Designing a minibinder against the flagellar chaperone FliS

A tryptophan, the only one in the target, sits on the helical surface we are looking at today, among leucines, a tyrosine and several polar side chains. The target is FliS, a flagellar secretion chaperone from Bacillota, and the binder has 84 residues. Every structure and outcome here is a computed prediction, untested by experiment.

The target sequence: MRGNPYQQYKNTQIQTASQERLLIMLYEGAIKFTNQGKLAFEEEKYDNANELIKRAQDIVNELMISLDFNSGEVAGNLFALYEYIYHQLVQANIKKDTSILDEVTGLLTSLKETWVQALTSTKMQSKGEMGV

The starting binder: MKKKKLKKLLKKIKKKIKDMKDPEEISKAAMEFVEELIKEGFSPSEILQASLKVMAFLFAEHGFDMSGAISDPLDKALEILRSQ

The predicted pose of the binder on its target:
Amino acid sequence: MRGNPYQQYKNTQIQTASQERLLIMLYEGAIKFTNQGKLAFEEEKYDNANELIKRAQDIVNELMISLDFNSGEVAGNLFALYEYIYHQLVQANIKKDTSILDEVTGLLTSLKETWVQALTSTKMQSKGEMGV
Amino acid sequence: MKKKKLKKLLKKIKKKIKDMKDPEEISKAAMEFVEELIKEGFSPSEILQASLKVMAFLFAEHGFDMSGAISDPLDKALEILRSQ
Repeated sequence: MRGNPYQQYKNTQIQTASQERLLIMLYEGAIKFTNQGKLAFEEEKYDNANELIKRAQDIVNELMISLDFNSGEVAGNLFALYEYIYHQLVQANIKKDTSILDEVTGLLTSLKETWVQALTSTKMQSKGEMGV
Repeated sequence: MKKKKLKKLLKKIKKKIKDMKDPEEISKAAMEFVEELIKEGFSPSEILQASLKVMAFLFAEHGFDMSGAISDPLDKALEILRSQ
């Protein structure tokens, strides 16, 4: 029950509070840049759109690098999902296809909402465990 | 319109798994949910989004340690996405 419980408990409380907010901010940033890229495509400002979408790619890459594979079985699923989103952002740039950006926004919004819902749950907070 | 049907199926699976205690029963129910979405012709993106909503529900109702119950259903959804 208490292999290294003091340090684990302390780290969970501190890391969860700060990492949760950082994670939400990363999702919000990726959504913002993706939406701005979509608007730039619609205005035929292709260089601007490409730069904005690459910003979104950078954030998704940060999400992949930040994954803690020790956080449970879903870490692999999350990595594969982020990898798909990254790929779709690359494809949207190549194809200039705003429908791909709508797909990306939907997935990122669902991920953000998942973590917001999990973080506000007293059951999750009482257990103190959270994957990225 | 398929979006109303997706919300109905989501409500159904959430209601079904709410009182389940066995991770294997939850995993089977969630897999059936994913397979139903496939049969109904939902896009891979829609199936993934719906599966993520089921995962969030499991976090809220059963705690994070039950998140493993959704892993196989999520793998199925990702497999469809990659096979495109």

Each candidate is compared with the template, the best design so far. We begin with one that has no reliably predicted position on FliS.

1. The replacement L48->V, in the binder's third helix, brings a large predicted gain. The binder now settles into a defined pose, with V48 against the target's L81 and L107. Valine is still hydrophobic but shorter, so it may let the helix nestle closer to these leucines. This becomes the template.

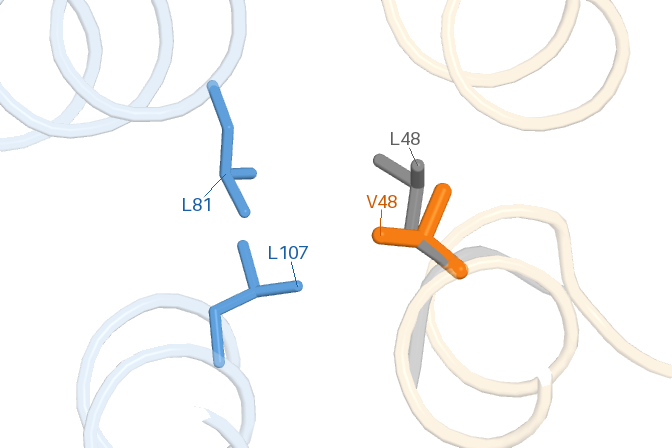
L48->V beside target L81 and L107, with the old side chain gray, the new one orange and target residues blue, as in all close-ups. Here and below, any dashes link polar atoms that lie close in one sampled model; the text follows the consensus of the predictions, so the two can differ.

2. With A60->M, further along that helix, the modelled interaction gets weaker. Alanine only grazes target Q117, S121 and K123, whereas methionine rests against Q117. This polar edge probably offers little to a long hydrophobic side chain, and we keep alanine.

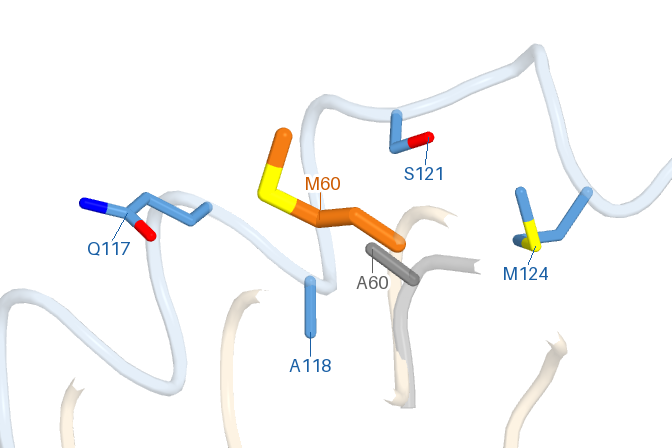
A60->M with target Q117, A118, S121 and M124.

3. Together, D75->L, R82->K and Q84->A come out far behind in the prediction, with no dependable pose. In the template, D75 of the fourth helix brushes target N77, R82 lies against target Y84, and the terminal Q84 hydrogen-bonds to target Y84 and E103. Alanine cannot form side-chain hydrogen bonds, which may contribute, but the three effects cannot be separated.

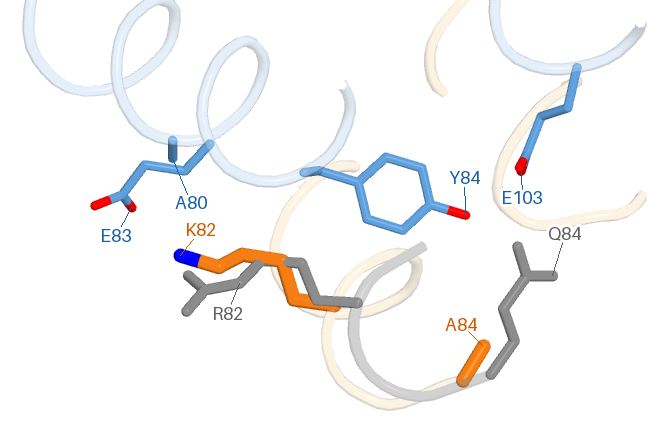
R82->K and Q84->A with target A80, E83, Y84 and E103.

4. Q49->H, M55->F and F57->T, all in the third helix, are expected to reduce affinity. Histidine keeps glutamine's hydrogen bond to target S110 but gives up packing on G106 and L107. F55 extends methionine's contact with target V74 to T114 and W115, the tryptophan we began with, while position 57 still just skims Q117. Whatever the added reach is worth, it does not carry the set.

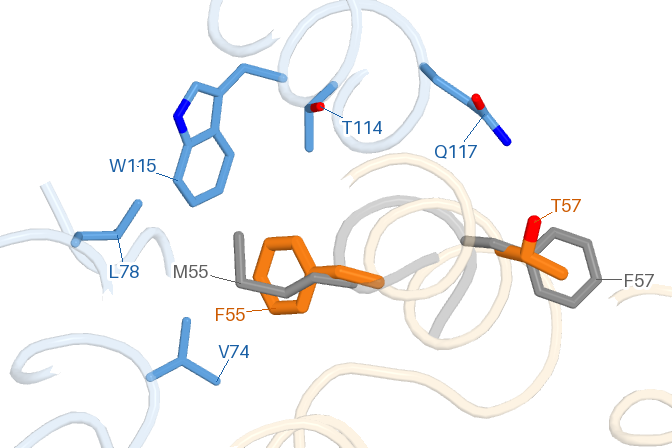
M55->F and F57->T with target V74, L78, T114, W115 and Q117.

5. For S67->F, S71->L and L74->S in the fourth helix, we see a large predicted loss and no settled pose. In the template, S67 grazes target V74, L74 leans on target N77, and S71 hydrogen-bonds to N77, with a backbone bond as well. Removing the hydroxyl at 71 is a plausible cause, as is shrinking L74.

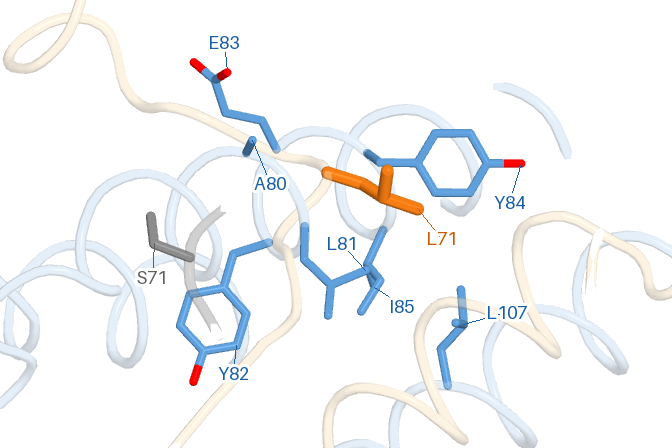
S71->L, laid onto the earlier design's pose, with target A80, L81, Y82, E83, Y84, I85 and L107.

6. The pair S45->T and Q49->K is expected to enhance affinity. Serine hardly reaches target E103 and L107, but threonine hydrogen-bonds to the first and packs on the second, a natural fit for a hydroxyl beside a methyl group. Lysine stays against target G106 and S110, without glutamine's hydrogen bond or L107 contact. Elsewhere, binder F59 picks up target V74, and binder F64 leaves target S71. The pair shares the credit and enters the template.

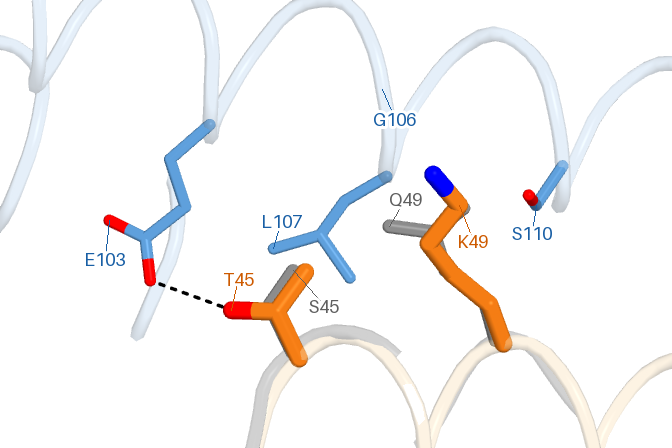
Q49->K and S45->T with target E103, G106, L107 and S110.

7. With L52->M and L81->R, the modelled interaction gets much weaker, and the pose becomes uncertain. The template's L52 sits mid-interface against target L81, S110 and L111, with a backbone hydrogen bond to T114. The binder's own L81 rests on target Y84. A flexible methionine or a charged arginine could each disturb this packing.

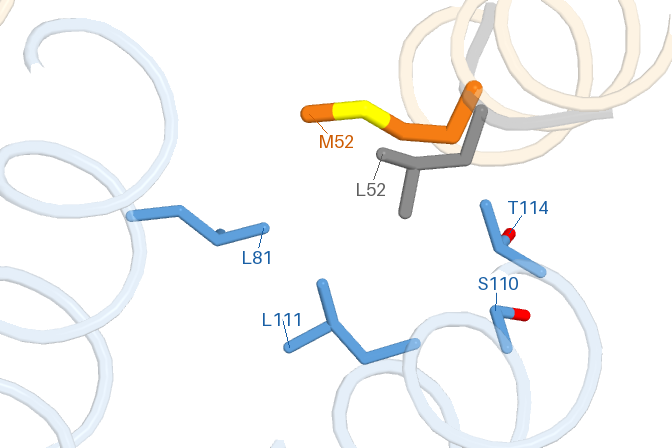
L52->M, laid onto the earlier design's pose, with target L81, S110, L111 and T114.

8. L74->F comes out behind in the prediction. Both side chains lie against target N77, but binder L52 loses its backbone bond to target T114, and binder R82 leaves target Y84. The bulkier ring may nudge the whole binder, so leucine stays.

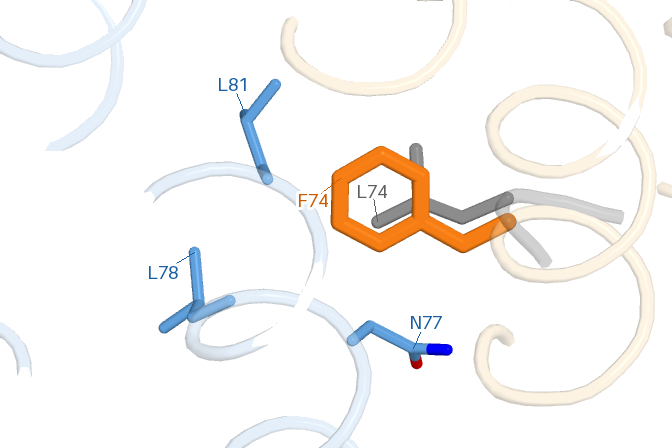
L74->F with target N77, L78 and L81.

9. Combining L52->M, F59->D and L78->V gives a large predicted loss. Methionine keeps leucine's packing partners, though not the backbone bond to target T114. F59 covers target V74, W115 and A118, whereas aspartate only brushes A118. At binder position 78, valine trades target N77 and L81 for A80. A charge facing a hydrophobic patch is a likely cost, though it is not isolated here.

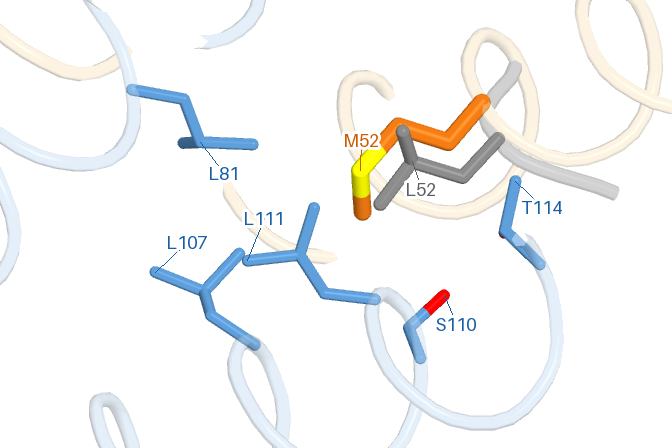
L52->M with target L81, L107, S110, L111 and T114.

10. F59->N with I70->V is expected to reduce affinity sharply. Asparagine, like aspartate, abandons target V74 and W115 and scarcely meets A118. Position 70 loses its faint touch on V74. Binder S71 gains contact with target E73, while L52's backbone bond to target T114 goes. This suggests that even an uncharged polar group suits position 59 poorly.

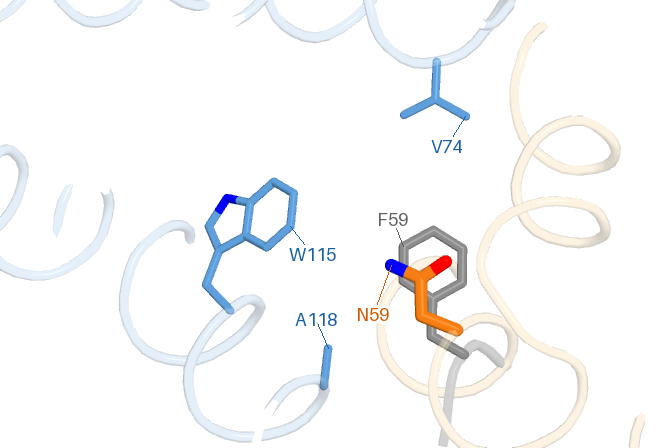
F59->N with target V74, W115 and A118.

11. A60->Y falls far behind in the prediction. Tyrosine presses on target S121, where alanine lightly touches Q117, S121 and Q125, and binder L52 again loses its bond to target T114. Taken with the methionine result, this suggests there is little room at 60.

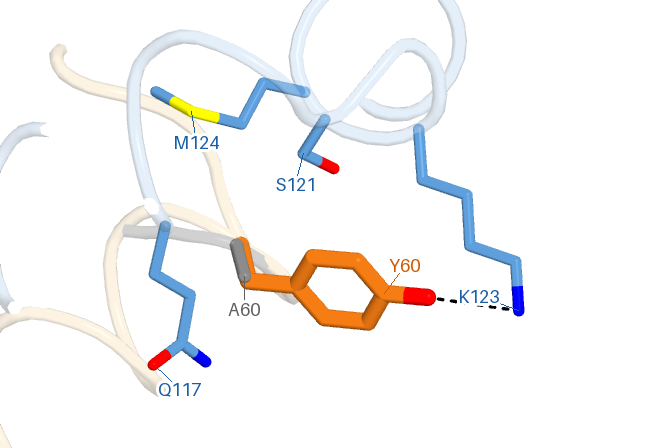
A60->Y with target Q117, S121, K123 and M124.

12. With K15->S, S51->V and F59->I, the modelled interaction gets stronger. Positions 15 and 51, in the first and third helices, have no lasting target contact before or after. Isoleucine packs on target A118 but lets go of V74 and W115, and binder R82 leaves target Y84. The contacts do not explain the gain, though position 59 does remain hydrophobic. All three replacements join the template.

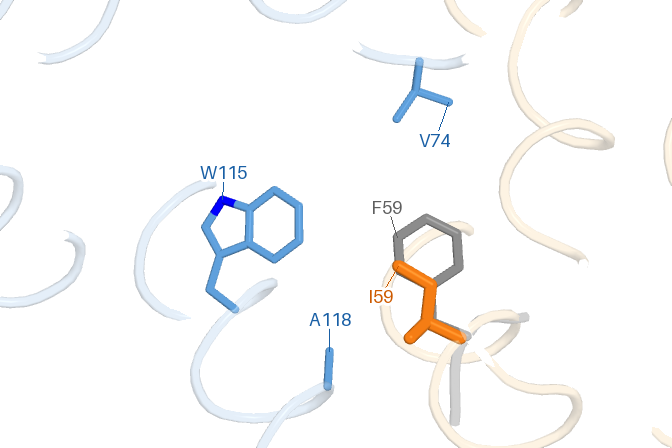
F59->I with target V74, W115 and A118.

13. K49->Y produces a large predicted loss. Tyrosine lies on target G106, L107 and S110 just as lysine now does, and binder Q84 even gains a hydrogen bond to target E103. The contacts leave this unexplained, although lysine's flexibility or charge might matter.

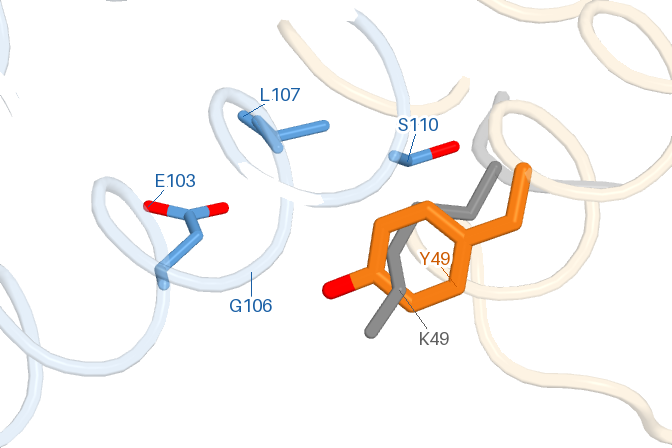
K49->Y with target E103, G106, L107 and S110.

14. T45->S and L81->A together are expected to reduce affinity greatly, and no reliable pose remains. In the template, T45 engages target E103 and L107, and binder L81 meets target Y84. Both replacements trim away nonpolar surface, so either could loosen this end of the interface.

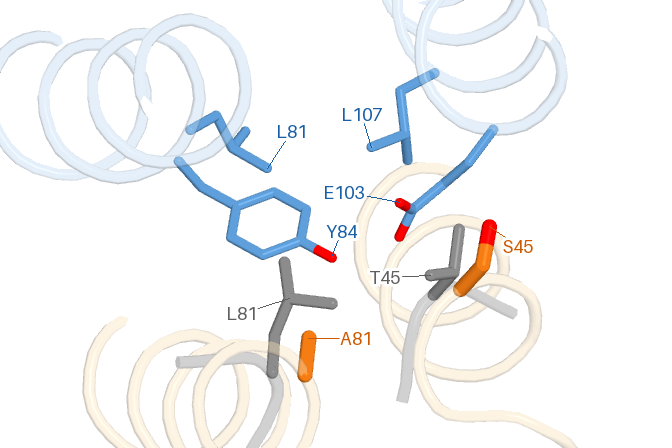
T45->S and L81->A with target L81, Y84, E103 and L107.

15. When we make L52->Y, the modelled interaction gets far weaker. Leucine here rests on target S110 and L111, while tyrosine leaves S110 and spans target L78, L81 and L111. Binder V48 loses target L107, and binder S71 loses its backbone bond to target N77 while gaining a hydrogen bond to E73. The ring seems too large to fit without displacing other contacts.

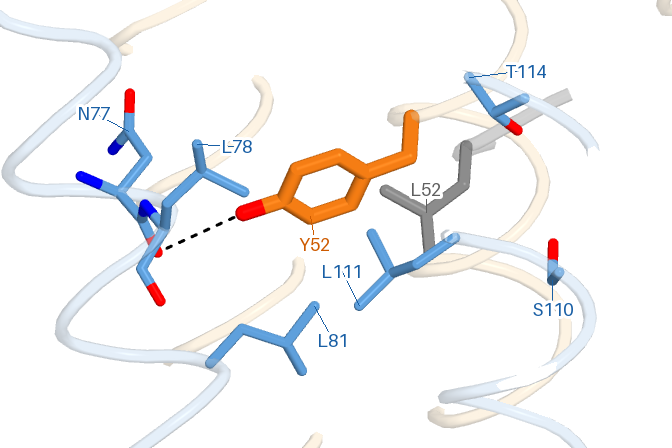
L52->Y with target N77, L78, L81, S110, L111 and T114.

16. K49->H with S71->L comes out far behind in the prediction, without a trustworthy pose. Lysine's packing on target G106, L107 and S110 is gone, as are serine's hydrogen bonds to target N77. Both candidates carrying L71 lose their pose, which casts suspicion on it, but it never appears alone.

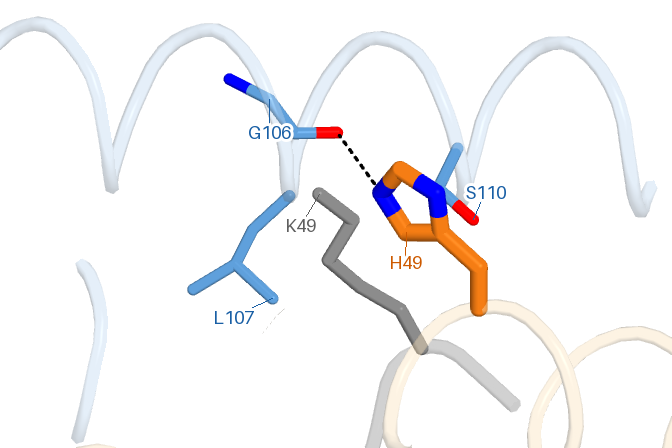
K49->H with target G106, L107 and S110.

17. L52->Q brings a large predicted loss, and the binder no longer docks convincingly. Glutamine is close to leucine in size but puts a polar amide where leucine meets target S110 and L111. Burying that amide without good partners is probably costly.

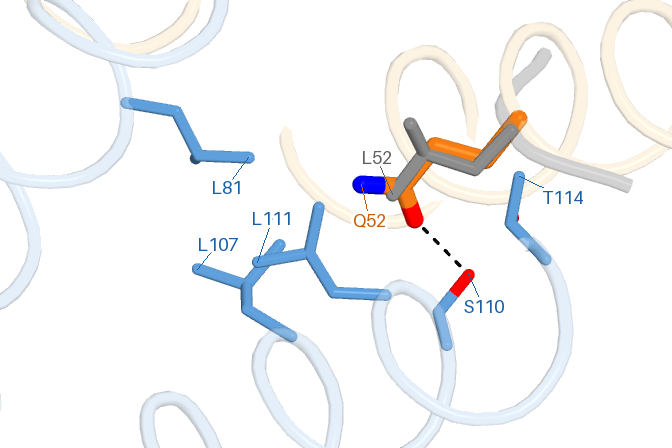
L52->Q with target L81, L107, S110, L111 and T114.

The best design overall is candidate 12, which carries L48->V, S45->T, Q49->K, K15->S, S51->V and F59->I. It comes out far ahead of the start in the prediction, with a confidently modelled interface.

Its sequence: MKKKKLKKLLKKIKSKIKDMKDPEEISKAAMEFVEELIKEGFSPTEIVKAVLKVMAFLIAEHGFDMSGAISDPLDKALEILRSQ

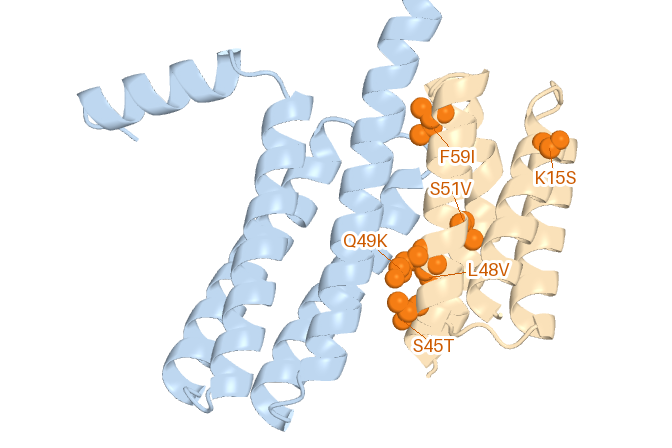
The final complex, with the target pale blue, the binder pale orange and side chains that differ from the start as orange spheres.

So what does FliS want? The predictions favor compact hydrophobic side chains along the binder's third helix: valine at 48 against target L81 and L107, and leucine at 52 against S110 and L111. Beside them, they favor threonine at 45, bonded to target E103, and lysine at 49, lying over G106, L107 and S110. Further along, binder M55 meets target V74, A56 meets T114 and Q117, and a hydrophobic residue at 59 covers A118.

In the fourth helix, binder F64 packs on the target's W115, S71 hydrogen-bonds to N77, and leucines 74, 78 and 81 line the target's N77, L81 and Y84. Of these, only position 74 is tested alone.

The predictions argue against aromatic rings at binder positions 49, 52, 60 and 74, methionine at 60 and glutamine at 52. Less firmly, because the replacements come in groups, they disfavor polar residues at 59 and the loss of serine at 71 or leucine at 81.